The target is the small ribosomal subunit protein bS20 from Spirochaetota.

Target sequence: MAIHKSVLKRERQTDVARLRNRIIKSKVHTAKLRLEQAIISKDKEDSYARLSTFMSEVDKSVKRGIFQRNKGARLKSRATKKVKIAFNEMLVK

Starting nanobody binder, numbered sequentially along the chain: QVQLVESGGGLVQPGGSLRLSCAASGSFAKYGAVGWYRQAPGKQRELVAHIFNEELISYADSVKGRFTISRDNAKNTVYLQMNSLKPEDTAVYYCNEKVYIGLSGPSSPPRSRDSWGQGTQVTVSS

Predicted complex (target, then binder):
């Protein structure tokens, strides 16, 4: 019995996409943890750097369809608010 | 890397106001800090105000309530509205963009790439 080439190609593409999406989701989780650690340490400069990294990883996840656009926006807004509160910063309107 | 040009400095009496502008040759980085530093004669350069990630604003304690930072992304420009100016505000004011790089681990110090303008003189005197 011969399997059609298009079926085999589709299976390989699905496996690659699943692995790639898992890696991207893991990077978001790691970036969130590192941001939280920087905030707990009261390191403002490191917290700014980690927030920037987290927001970039969330944007990648939204671009890849892993997170909905509204979920991505909520994640970034919540992380920004944590930094604002931790260091008594102001928000741009 | 963008080029930054400041303008709007000058001589003003105490209690007066000035508005500084910083025009960039291109778009500022989406995630980074854009803002103003100042250096008085014989003193170290110090942060005055910055906007971080287009969302967070930080001011030096000495300027809170008197200075307002803003930006216009369509014009690639950052502004510093300086009100209630004091002789202590006399300095060269520099525009800066800071973009963070090299964030490989939790114990790694943050690295940044900075762009600086040439500066604009602000003098507050009777």
């Amino acid at each position: 019995m011969a399997i059609h080439k298009s079926v085999l190609k589709r299976e390989r593409q699905t496996d690659v996409a699943r692995l790639r999406n898992r890696i991207i989701k893991s990077k978001v989780h790691t970036a969130k943890l590192r941001l939280e650690q920087a905030i707990i340490s009261k390191d403002k400069e490191d917290s700014y750097a980690r927030l920037s990294t987290f927001m970039s990883e969330v944007d990648k996840s939204v671009k890849r369809g892993i997170f909905q656009r509204n979920k991505g926006a909520r994640l970034k807004s919540r992380a920004t608010k944590k930094v604002k509160i931790a260091f008594n910063e102001m928000l741009v309107k | 890397q963008v080029q930054l040009v400041e303008s709007g400095g000058g001589l003003v009496q105490p209690g007066g106001s000035l508005r500084l502008s910083c025009a960039a040759s291109g778009s500022f980085a989406k995630y980074g800090a854009v803002g103003w530093y100042r250096q008085a004669p014989g003193k170290q350069r110090e942060l005055v105000a910055h906007i971080f990630n287009e969302e967070l604003i930080s001011y030096a304690d000495s300027v809170k309530g008197r200075f307002t930072i803003s930006r216009d992304n369509a014009k690639n420009t950052v502004y510093l509205q300086m009100n209630s100016l004091k002789p202590e505000d006399t300095a060269v004011y520099y525009c800066n963009e800071k973009v963070y790089i090299g964030l490989s681990g939790p114990s790694s110090p943050p690295r940044s790439r900075d762009s600086w303008g040439q500066g604009t003189q602000v003098t507050v005197s009777s």

All structures and binding outcomes described here are computed rather than measured.

The first mutant has threonine in place of Ser108 and arginine in place of Pro109, in the binder's CDR3. Ser108 grazes the target's Arg50, and Pro109 has no lasting contact. The pair is predicted to favor binding strongly, and this becomes the best design so far. The backbone of Thr108 hydrogen-bonds to Arg50, Arg109 brushes it, and the backbone of binder Pro106 bonds to target Arg34, while binder Tyr100 loses its bond to target Glu45. The loop may sit better, but neither swap can be credited alone.

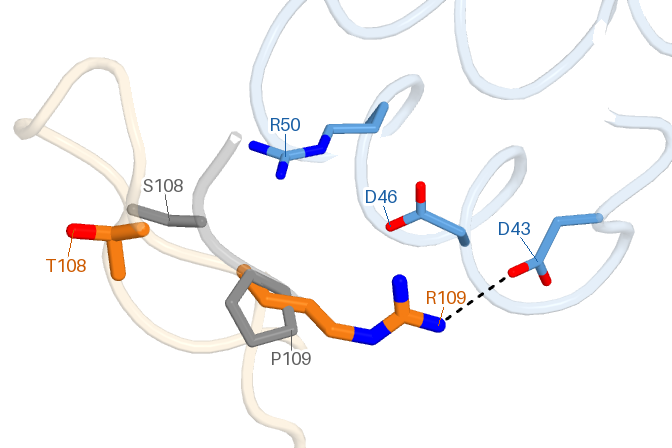
Thr108 and Arg109 near target Asp43, Asp46 and Arg50, with old side chains gray, new ones orange and target residues blue. Each close-up shows one of several predicted models, with close polar atoms joined by dashes; the text counts only contacts that most of the models share.

Next comes glycine in place of Asn53, a CDR2 residue that only skims the target's Met55. The modelled interaction is strengthened, and the swap is kept. Gly53 has no stable contact, and binder Leu56 comes away from target Glu89. The contacts do not explain the gain, though glycine may ease a tight turn.

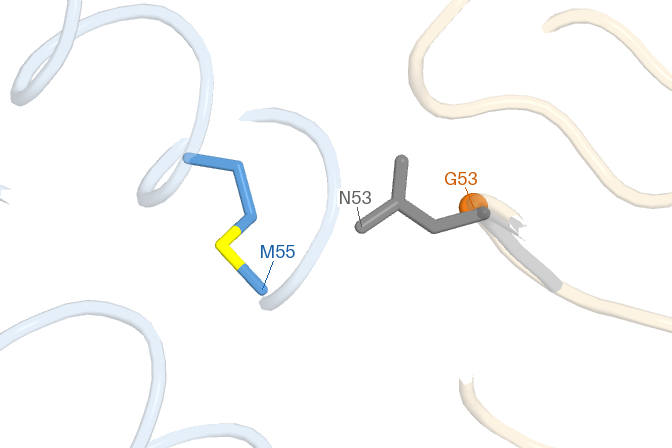
Glycine in place of Asn53, beside target Met55.

Another mutant has alanine in place of Glu54, phenylalanine in place of Leu56 and arginine in place of Gly105. In CDR2, Glu54 grazes target Val92 and Leu56 lies against Tyr48, Thr80, Val83 and Lys84; in CDR3, Gly105 brushes target Arg34 and Arg50. The predicted result for target engagement is a large loss, so none is kept. Phe56 reaches further, to target Leu51, Glu89 and Leu91, but binder Glu55, Ile57 and Ser58 each lose contact. The ring may crowd CDR2, or Arg105, which finds no partner, may be repelled by the target's arginines.

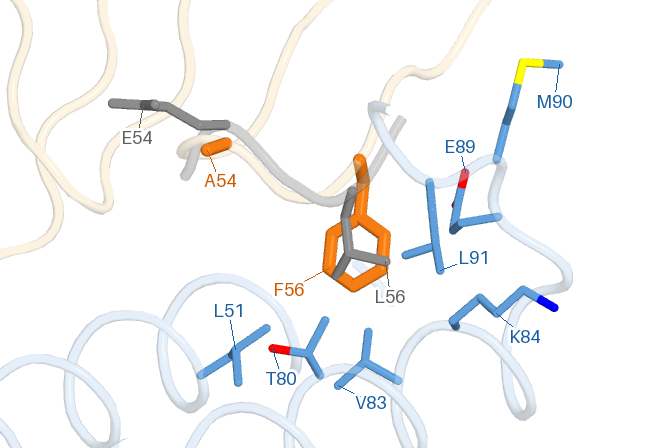
Phe56 and Ala54, with target Leu51, Thr80, Val83, Lys84 and Glu89 to Leu91.

Leucine in place of Ala33 in CDR1 comes with aspartate in place of Glu54 and glycine in place of Ser58 in CDR2. Ala33 has no regular partner, Glu54 skims target Val92, and Ser58 hydrogen-bonds to target Lys44 and Glu89. One would expect this mutant to bind more tightly, and it becomes the best design so far. Leu33 rests on target Tyr48, and binder His50 takes up a hydrogen bond to Glu89. Binder Ile51 and Glu55 settle against target Val92 and Met55, respectively. Added nonpolar packing and the room left by glycine could both contribute.

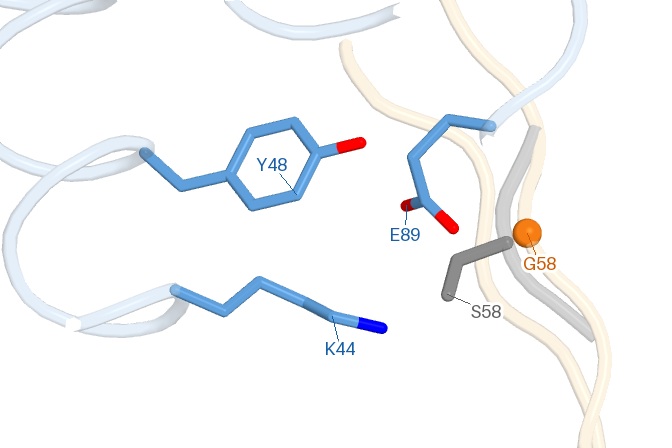
Glycine in place of Ser58, with target Lys44, Tyr48 and Glu89.

Glutamate in place of Pro106 alters a CDR3 residue whose backbone bonds to target Arg34. Its predicted influence on binding is neutral, and proline stays. The backbone of Glu106 bonds to target Arg50 as well, and binder Ser104 picks up packing contacts. No salt bridge appears, which may be why an acid beside these arginines brings no benefit.

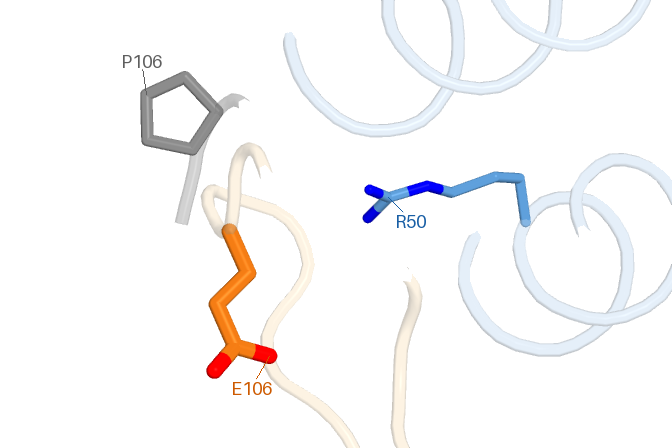
Glutamate in place of Pro106, near target Arg50.

Serine in place of Thr108 and proline in place of Arg109 restore the starting residues at these CDR3 positions. Thr108 has a backbone bond to target Arg50, which Arg109 grazes. The computed interaction is preserved, and the best design so far stands. Ser108 merely brushes Arg50, Pro109 is out of contact, and binder Leu33 leaves target Tyr48. The pair's early advantage seems to depend on the surrounding sequence.

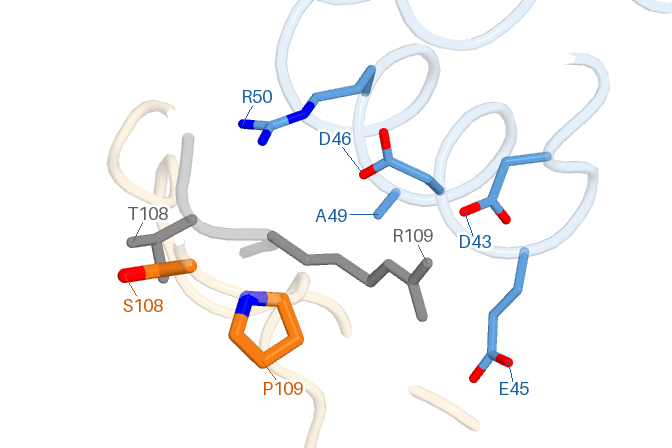
Ser108 and Pro109, with target Asp43, Glu45, Asp46, Ala49 and Arg50.

Glutamine in place of Tyr100 removes a CDR3 ring that lies on target Tyr48, Ala49 and Ser52. The predicted outcome for engagement is no change, and the swap is not adopted. Gln100 still covers Ala49 and Ser52 but misses Tyr48, suggesting that this aromatic contact adds little.

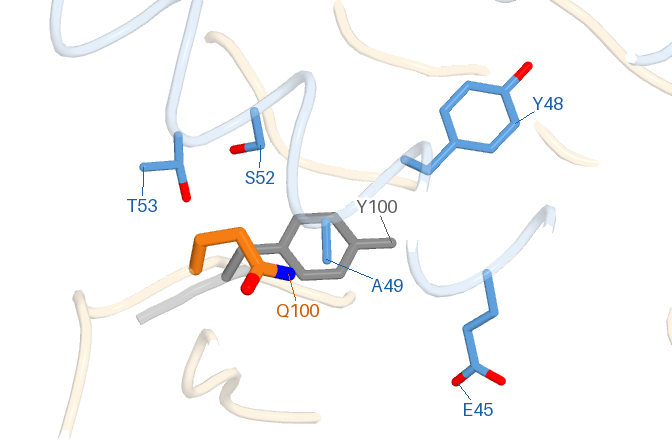
Glutamine in place of Tyr100, with target Glu45, Tyr48, Ala49, Ser52 and Thr53.

The next mutant has lysine in place of Gly58 and arginine in place of Leu103. Gly58 barely reaches target Glu89, and Leu103, in CDR3, rests on target Thr53. One would expect weaker binding than with the best design so far, and both swaps are dropped. Lys58 presses on Glu89 but brings its positive charge near target Lys44, and Arg103 makes no lasting contact. Binder His50 shifts its bond from Glu89 to target Tyr48, which binder Leu33 and Leu56 no longer cover. Crowding, repulsion and lost packing are all plausible causes.

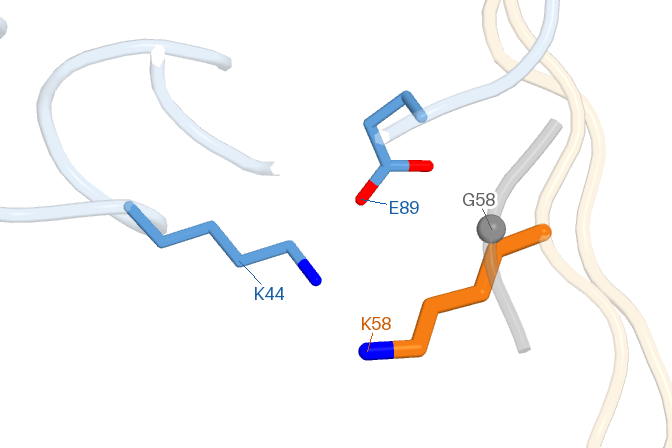
Lysine in place of Gly58, with target Lys44 and Glu89.

Threonine in place of Phe52 is paired with threonine in place of Gly102. Phe52, in CDR2, sits against Tyr48, Leu51 and Ser52 of a target helix, while Gly102, in CDR3, skims target Thr53. The pair is predicted to disfavor binding strongly and is set aside. Thr52 reaches only Tyr48, and binder Ile51, Glu55 and Tyr59 lose their packing. Since Thr102 touches as lightly as glycine did, the missing ring is the likelier cause.

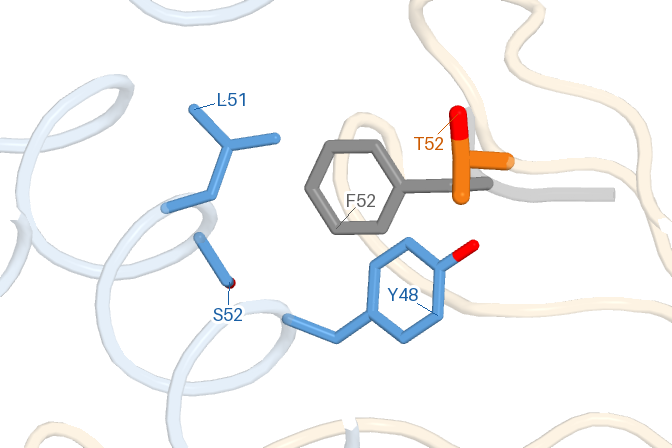
Threonine in place of Phe52, with target Tyr48, Leu51 and Ser52.

Serine in place of Glu55, lysine in place of Gly58 and asparagine in place of Arg109 come together. Glu55 lies on target Met55 and pairs backbone to backbone with target Val92; Gly58 and Arg109 graze target Glu89 and Arg50, respectively. The modelled interaction is weakened, and nothing is carried forward. Ser55 only brushes target Thr80, Lys58 skims target Phe87, and Asn109 has no partner. With the His50 bond to Glu89 also gone, CDR2 appears to grip the target's C-terminal tail less well.

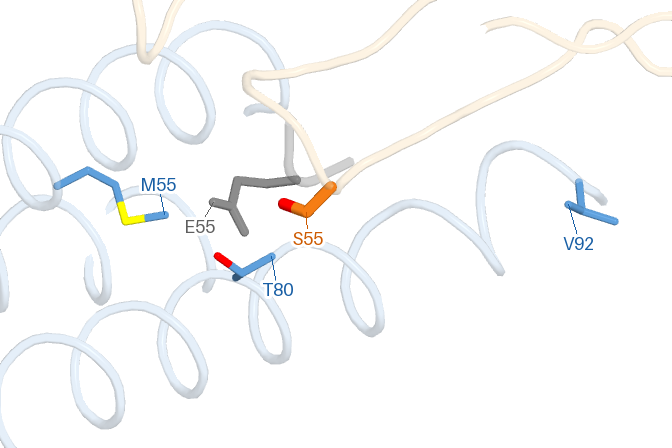
Serine in place of Glu55, with target Met55, Thr80 and Val92.

Glutamate in place of Asp54 lengthens a CDR2 side chain that just reaches target Val92. Predicted engagement is unchanged, and aspartate stays. Glu54 makes the same glancing contact, so the earlier gain probably came from Leu33, Gly58 or both.

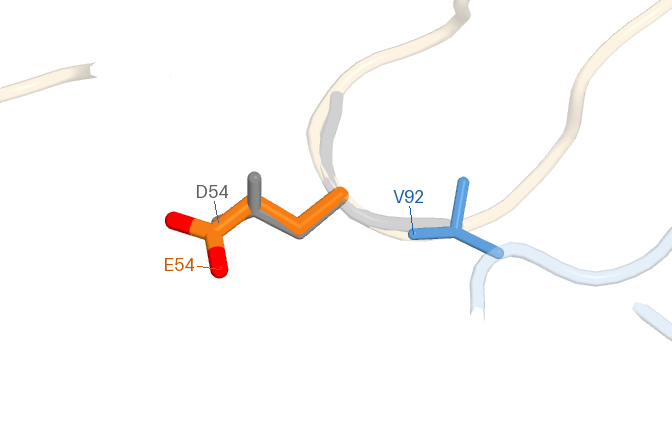
Glutamate in place of Asp54, beside target Val92.

A further mutant has serine in place of Gly58, phenylalanine in place of Tyr100 and tyrosine in place of Arg113. Gly58 skims target Glu89, Tyr100 covers target Tyr48, Ala49 and Ser52, and Arg113, in CDR3, has no stable contact. One would expect it to bind more weakly, and it is not kept. Phe100 packs as tyrosine did and Tyr113 stays clear, which points toward Ser58. It regains its bonds to target Lys44 and Glu89, but binder His50 loses Glu89 and binder Ile51 leaves target Val92, apparently a poor exchange.

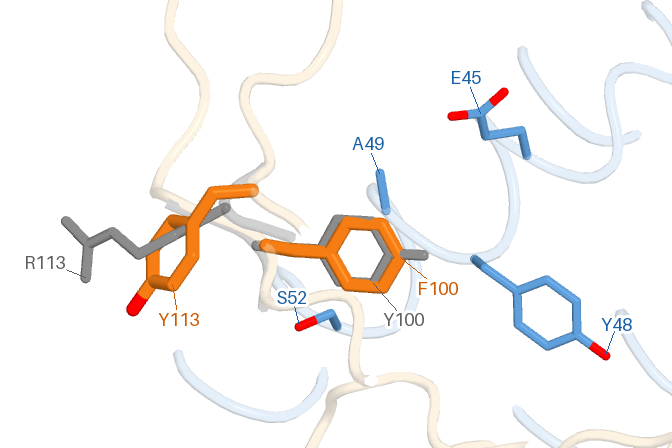
Phe100 and Tyr113, with target Glu45, Tyr48, Ala49 and Ser52.

Glutamate in place of Asp54 now joins asparagine in place of Gly58 and leucine in place of Arg109. The old residues lightly touch target Val92, Glu89 and Arg50, respectively. The combination is predicted to disfavor binding strongly and is discarded. Asn58 lies against Glu89, binder His50 again loses its bond there, and binder Ile51 and Glu55 lose packing. Glu54 is neutral alone and Leu109 makes no lasting contact, so a side chain at 58 is again the main suspect.

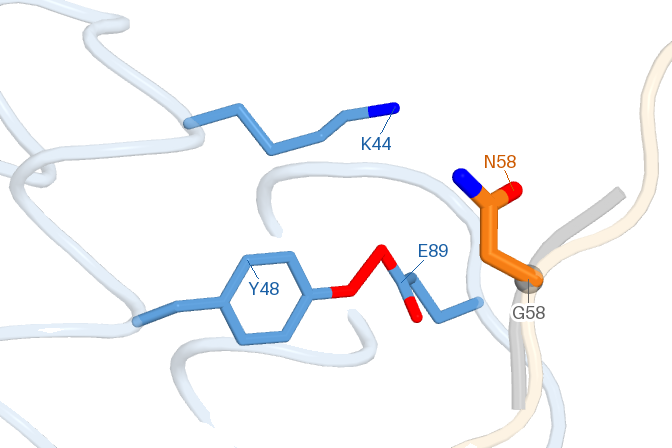
Asparagine in place of Gly58, with target Lys44, Tyr48 and Glu89.

Methionine in place of Ile57 accompanies asparagine in place of Tyr100. Ile57, in CDR2, pairs its backbone with target Met90 and leans on Val92, while Tyr100 covers target Tyr48, Ala49 and Ser52. The computed interaction is preserved, and neither swap is adopted. Met57 keeps isoleucine's contacts and adds packing on Met90. Asn100 trades packing for a hydrogen bond to target Thr53, and binder Lys98 forms a salt bridge with target Glu45. Both positions look tolerant, although opposing effects could cancel.

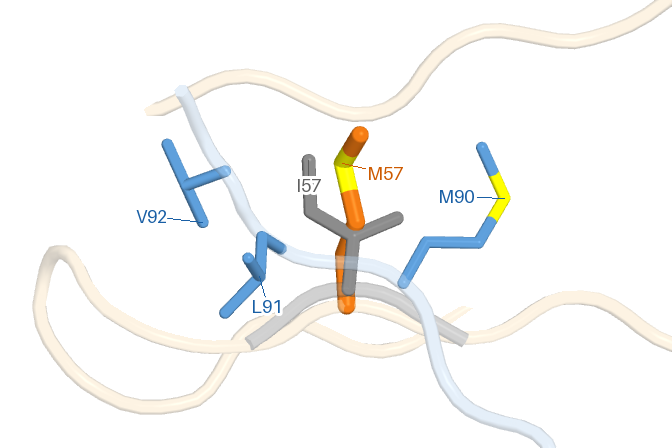
Methionine in place of Ile57, with target Met90, Leu91 and Val92.

Threonine in place of Tyr31 shortens a CDR1 residue that spans target Ser52, Met55, Ser56 and Asp59, bonding to Ser52 through its backbone and also to Asp59 and Lys76. The predicted outcome for engagement is a loss, so tyrosine stays. Thr31 holds Ser52 and Met55 but falls short of the rest. The site seems to need both the ring's reach and its polar tip.

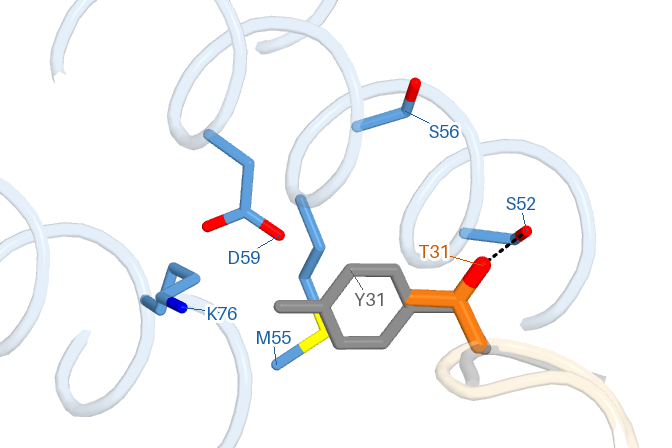
Threonine in place of Tyr31, with target Ser52, Met55, Ser56, Asp59 and Lys76.

Proline in place of Arg109, this time alone, removes the CDR3 side chain that grazes target Arg50. One would expect binding about as tight as with the best design so far, which stands. Pro109 has no regular contact and nothing else shifts, so arginine seems to contribute little here.

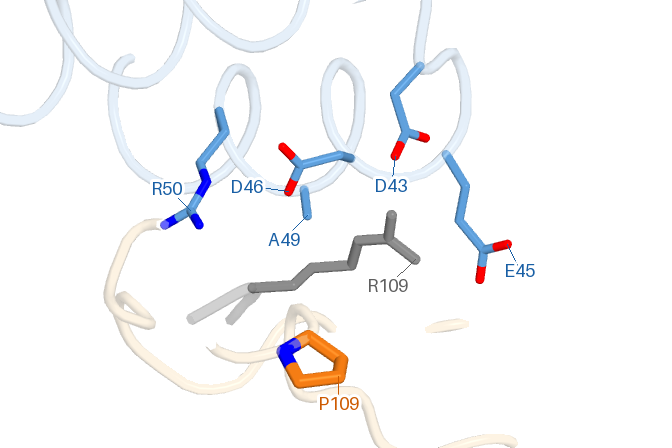
Proline in place of Arg109, with target Asp43, Glu45, Asp46, Ala49 and Arg50.

Phenylalanine in place of Leu56 is combined with tyrosine in place of Arg109. Leu56 nestles among target Tyr48, Thr80, Val83, Lys84 and Leu91, and Arg109 brushes target Arg50. The pair is predicted to disfavor binding and is dropped. Tyr109 touches as lightly as arginine, while Phe56 gains target Leu51 and Glu89 but gives up Lys84 and Leu91. Both mutants with Phe56 fare worse, suggesting that the hollow fits leucine better, though neither isolates the swap.

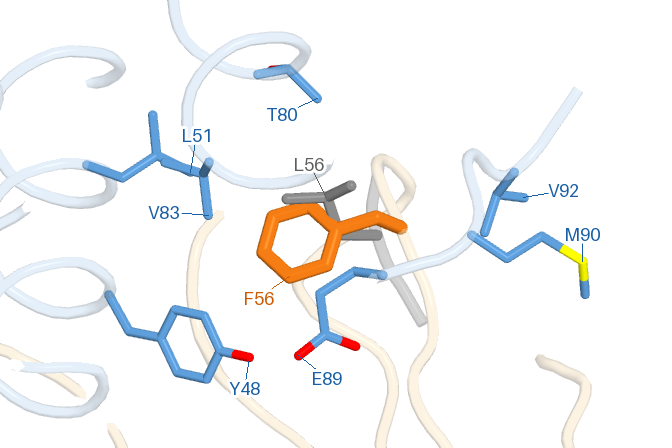
Phenylalanine in place of Leu56, with target Tyr48, Leu51, Thr80, Val83, Glu89, Met90 and Val92.

Asparagine in place of Phe52 puts a small polar group where the ring meets target Tyr48, Leu51 and Ser52. The modelled interaction is greatly weakened, and phenylalanine stays. Like threonine, Asn52 retains only Tyr48, and binder Lys30 ends up near the like-charged target Lys76. This lone swap supports the view that the patch needs a large nonpolar side chain.

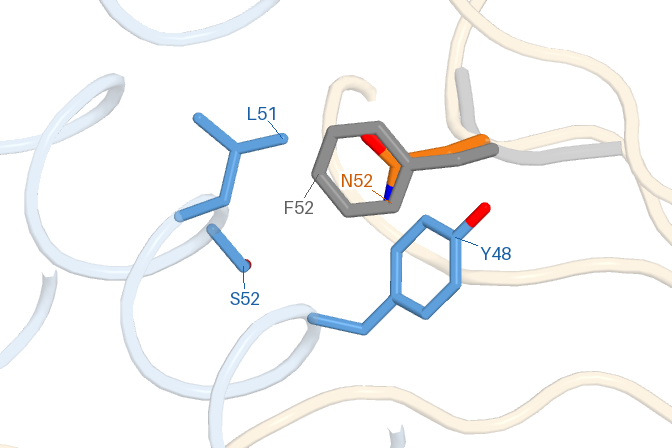
Asparagine in place of Phe52, with target Tyr48, Leu51 and Ser52.

Arginine in place of Tyr59 changes the CDR2 residue that rests on target Met90. The predicted outcome for engagement is a large loss, and the swap is not kept. Arg59 finds no stable partner, and binder His50, Ile51 and Phe52 lose their contacts with target Glu89, Val92 and Tyr48, respectively. A new salt bridge from binder Glu55 to target Lys84 does not compensate. The ring on methionine probably helps hold the tail against CDR2.

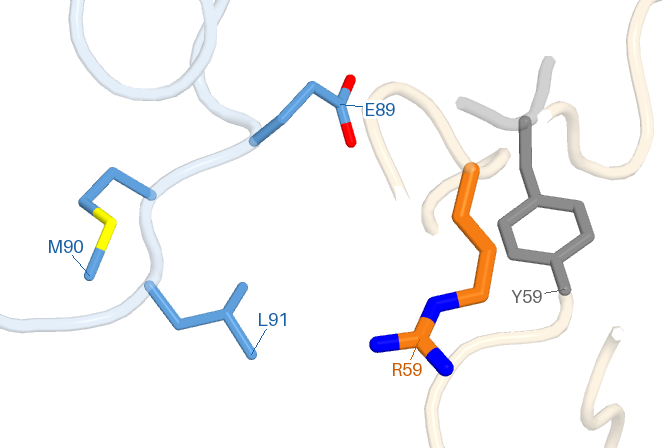
Arginine in place of Tyr59, with target Glu89, Met90 and Leu91.

The best design overall is the fourth mutant, which differs from the start by Leu33, Gly53, Asp54, Gly58, Thr108 and Arg109. It is predicted to bind far better than the start, with a confidently modelled interface.

Final sequence: QVQLVESGGGLVQPGGSLRLSCAASGSFAKYGLVGWYRQAPGKQRELVAHIFGDELIGYADSVKGRFTISRDNAKNTVYLQMNSLKPEDTAVYYCNEKVYIGLSGPSTRPRSRDSWGQGTQVTVSS

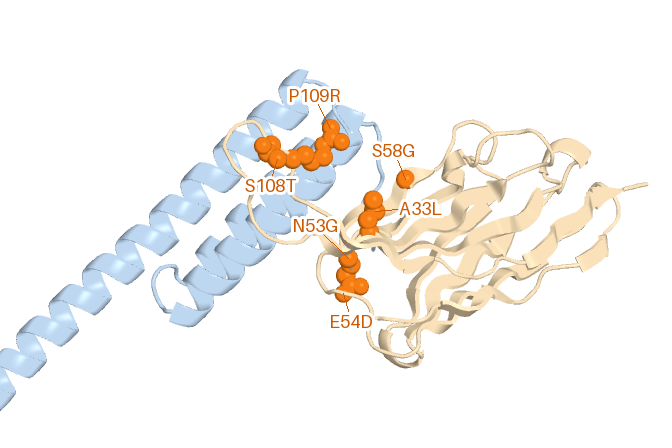
The final complex, with the target pale blue, the binder pale orange and side chains that differ from the start as orange spheres.

The predictions favor a binder that covers the target helix from Tyr48 to Asp59 and holds the tail from Glu89 to Val92. The clearest needs are aromatic binder residues: Tyr31 reaching target Asp59 and Lys76, Phe52 on target Tyr48, Leu51 and Ser52, and Tyr59 on target Met90. The favored design also has leucines at 33 and 56 against target Tyr48, backbone pairing from 55 and 57 to the tail, and a salt bridge from Lys30 to target Asp59. Glycine is preferred to asparagine at 53. It also seems best at 58, where it may let His50 bond to target Glu89, although that evidence comes from combined swaps.

The predictions argue against small polar residues at 31 and 52, arginine at 59 and, less certainly, any side chain at 58 or a ring at 56. Binder positions 54, 100, 106, 108 and 109 tolerate some substitution, and extra contacts from CDR3 do not by themselves promise tighter predicted binding.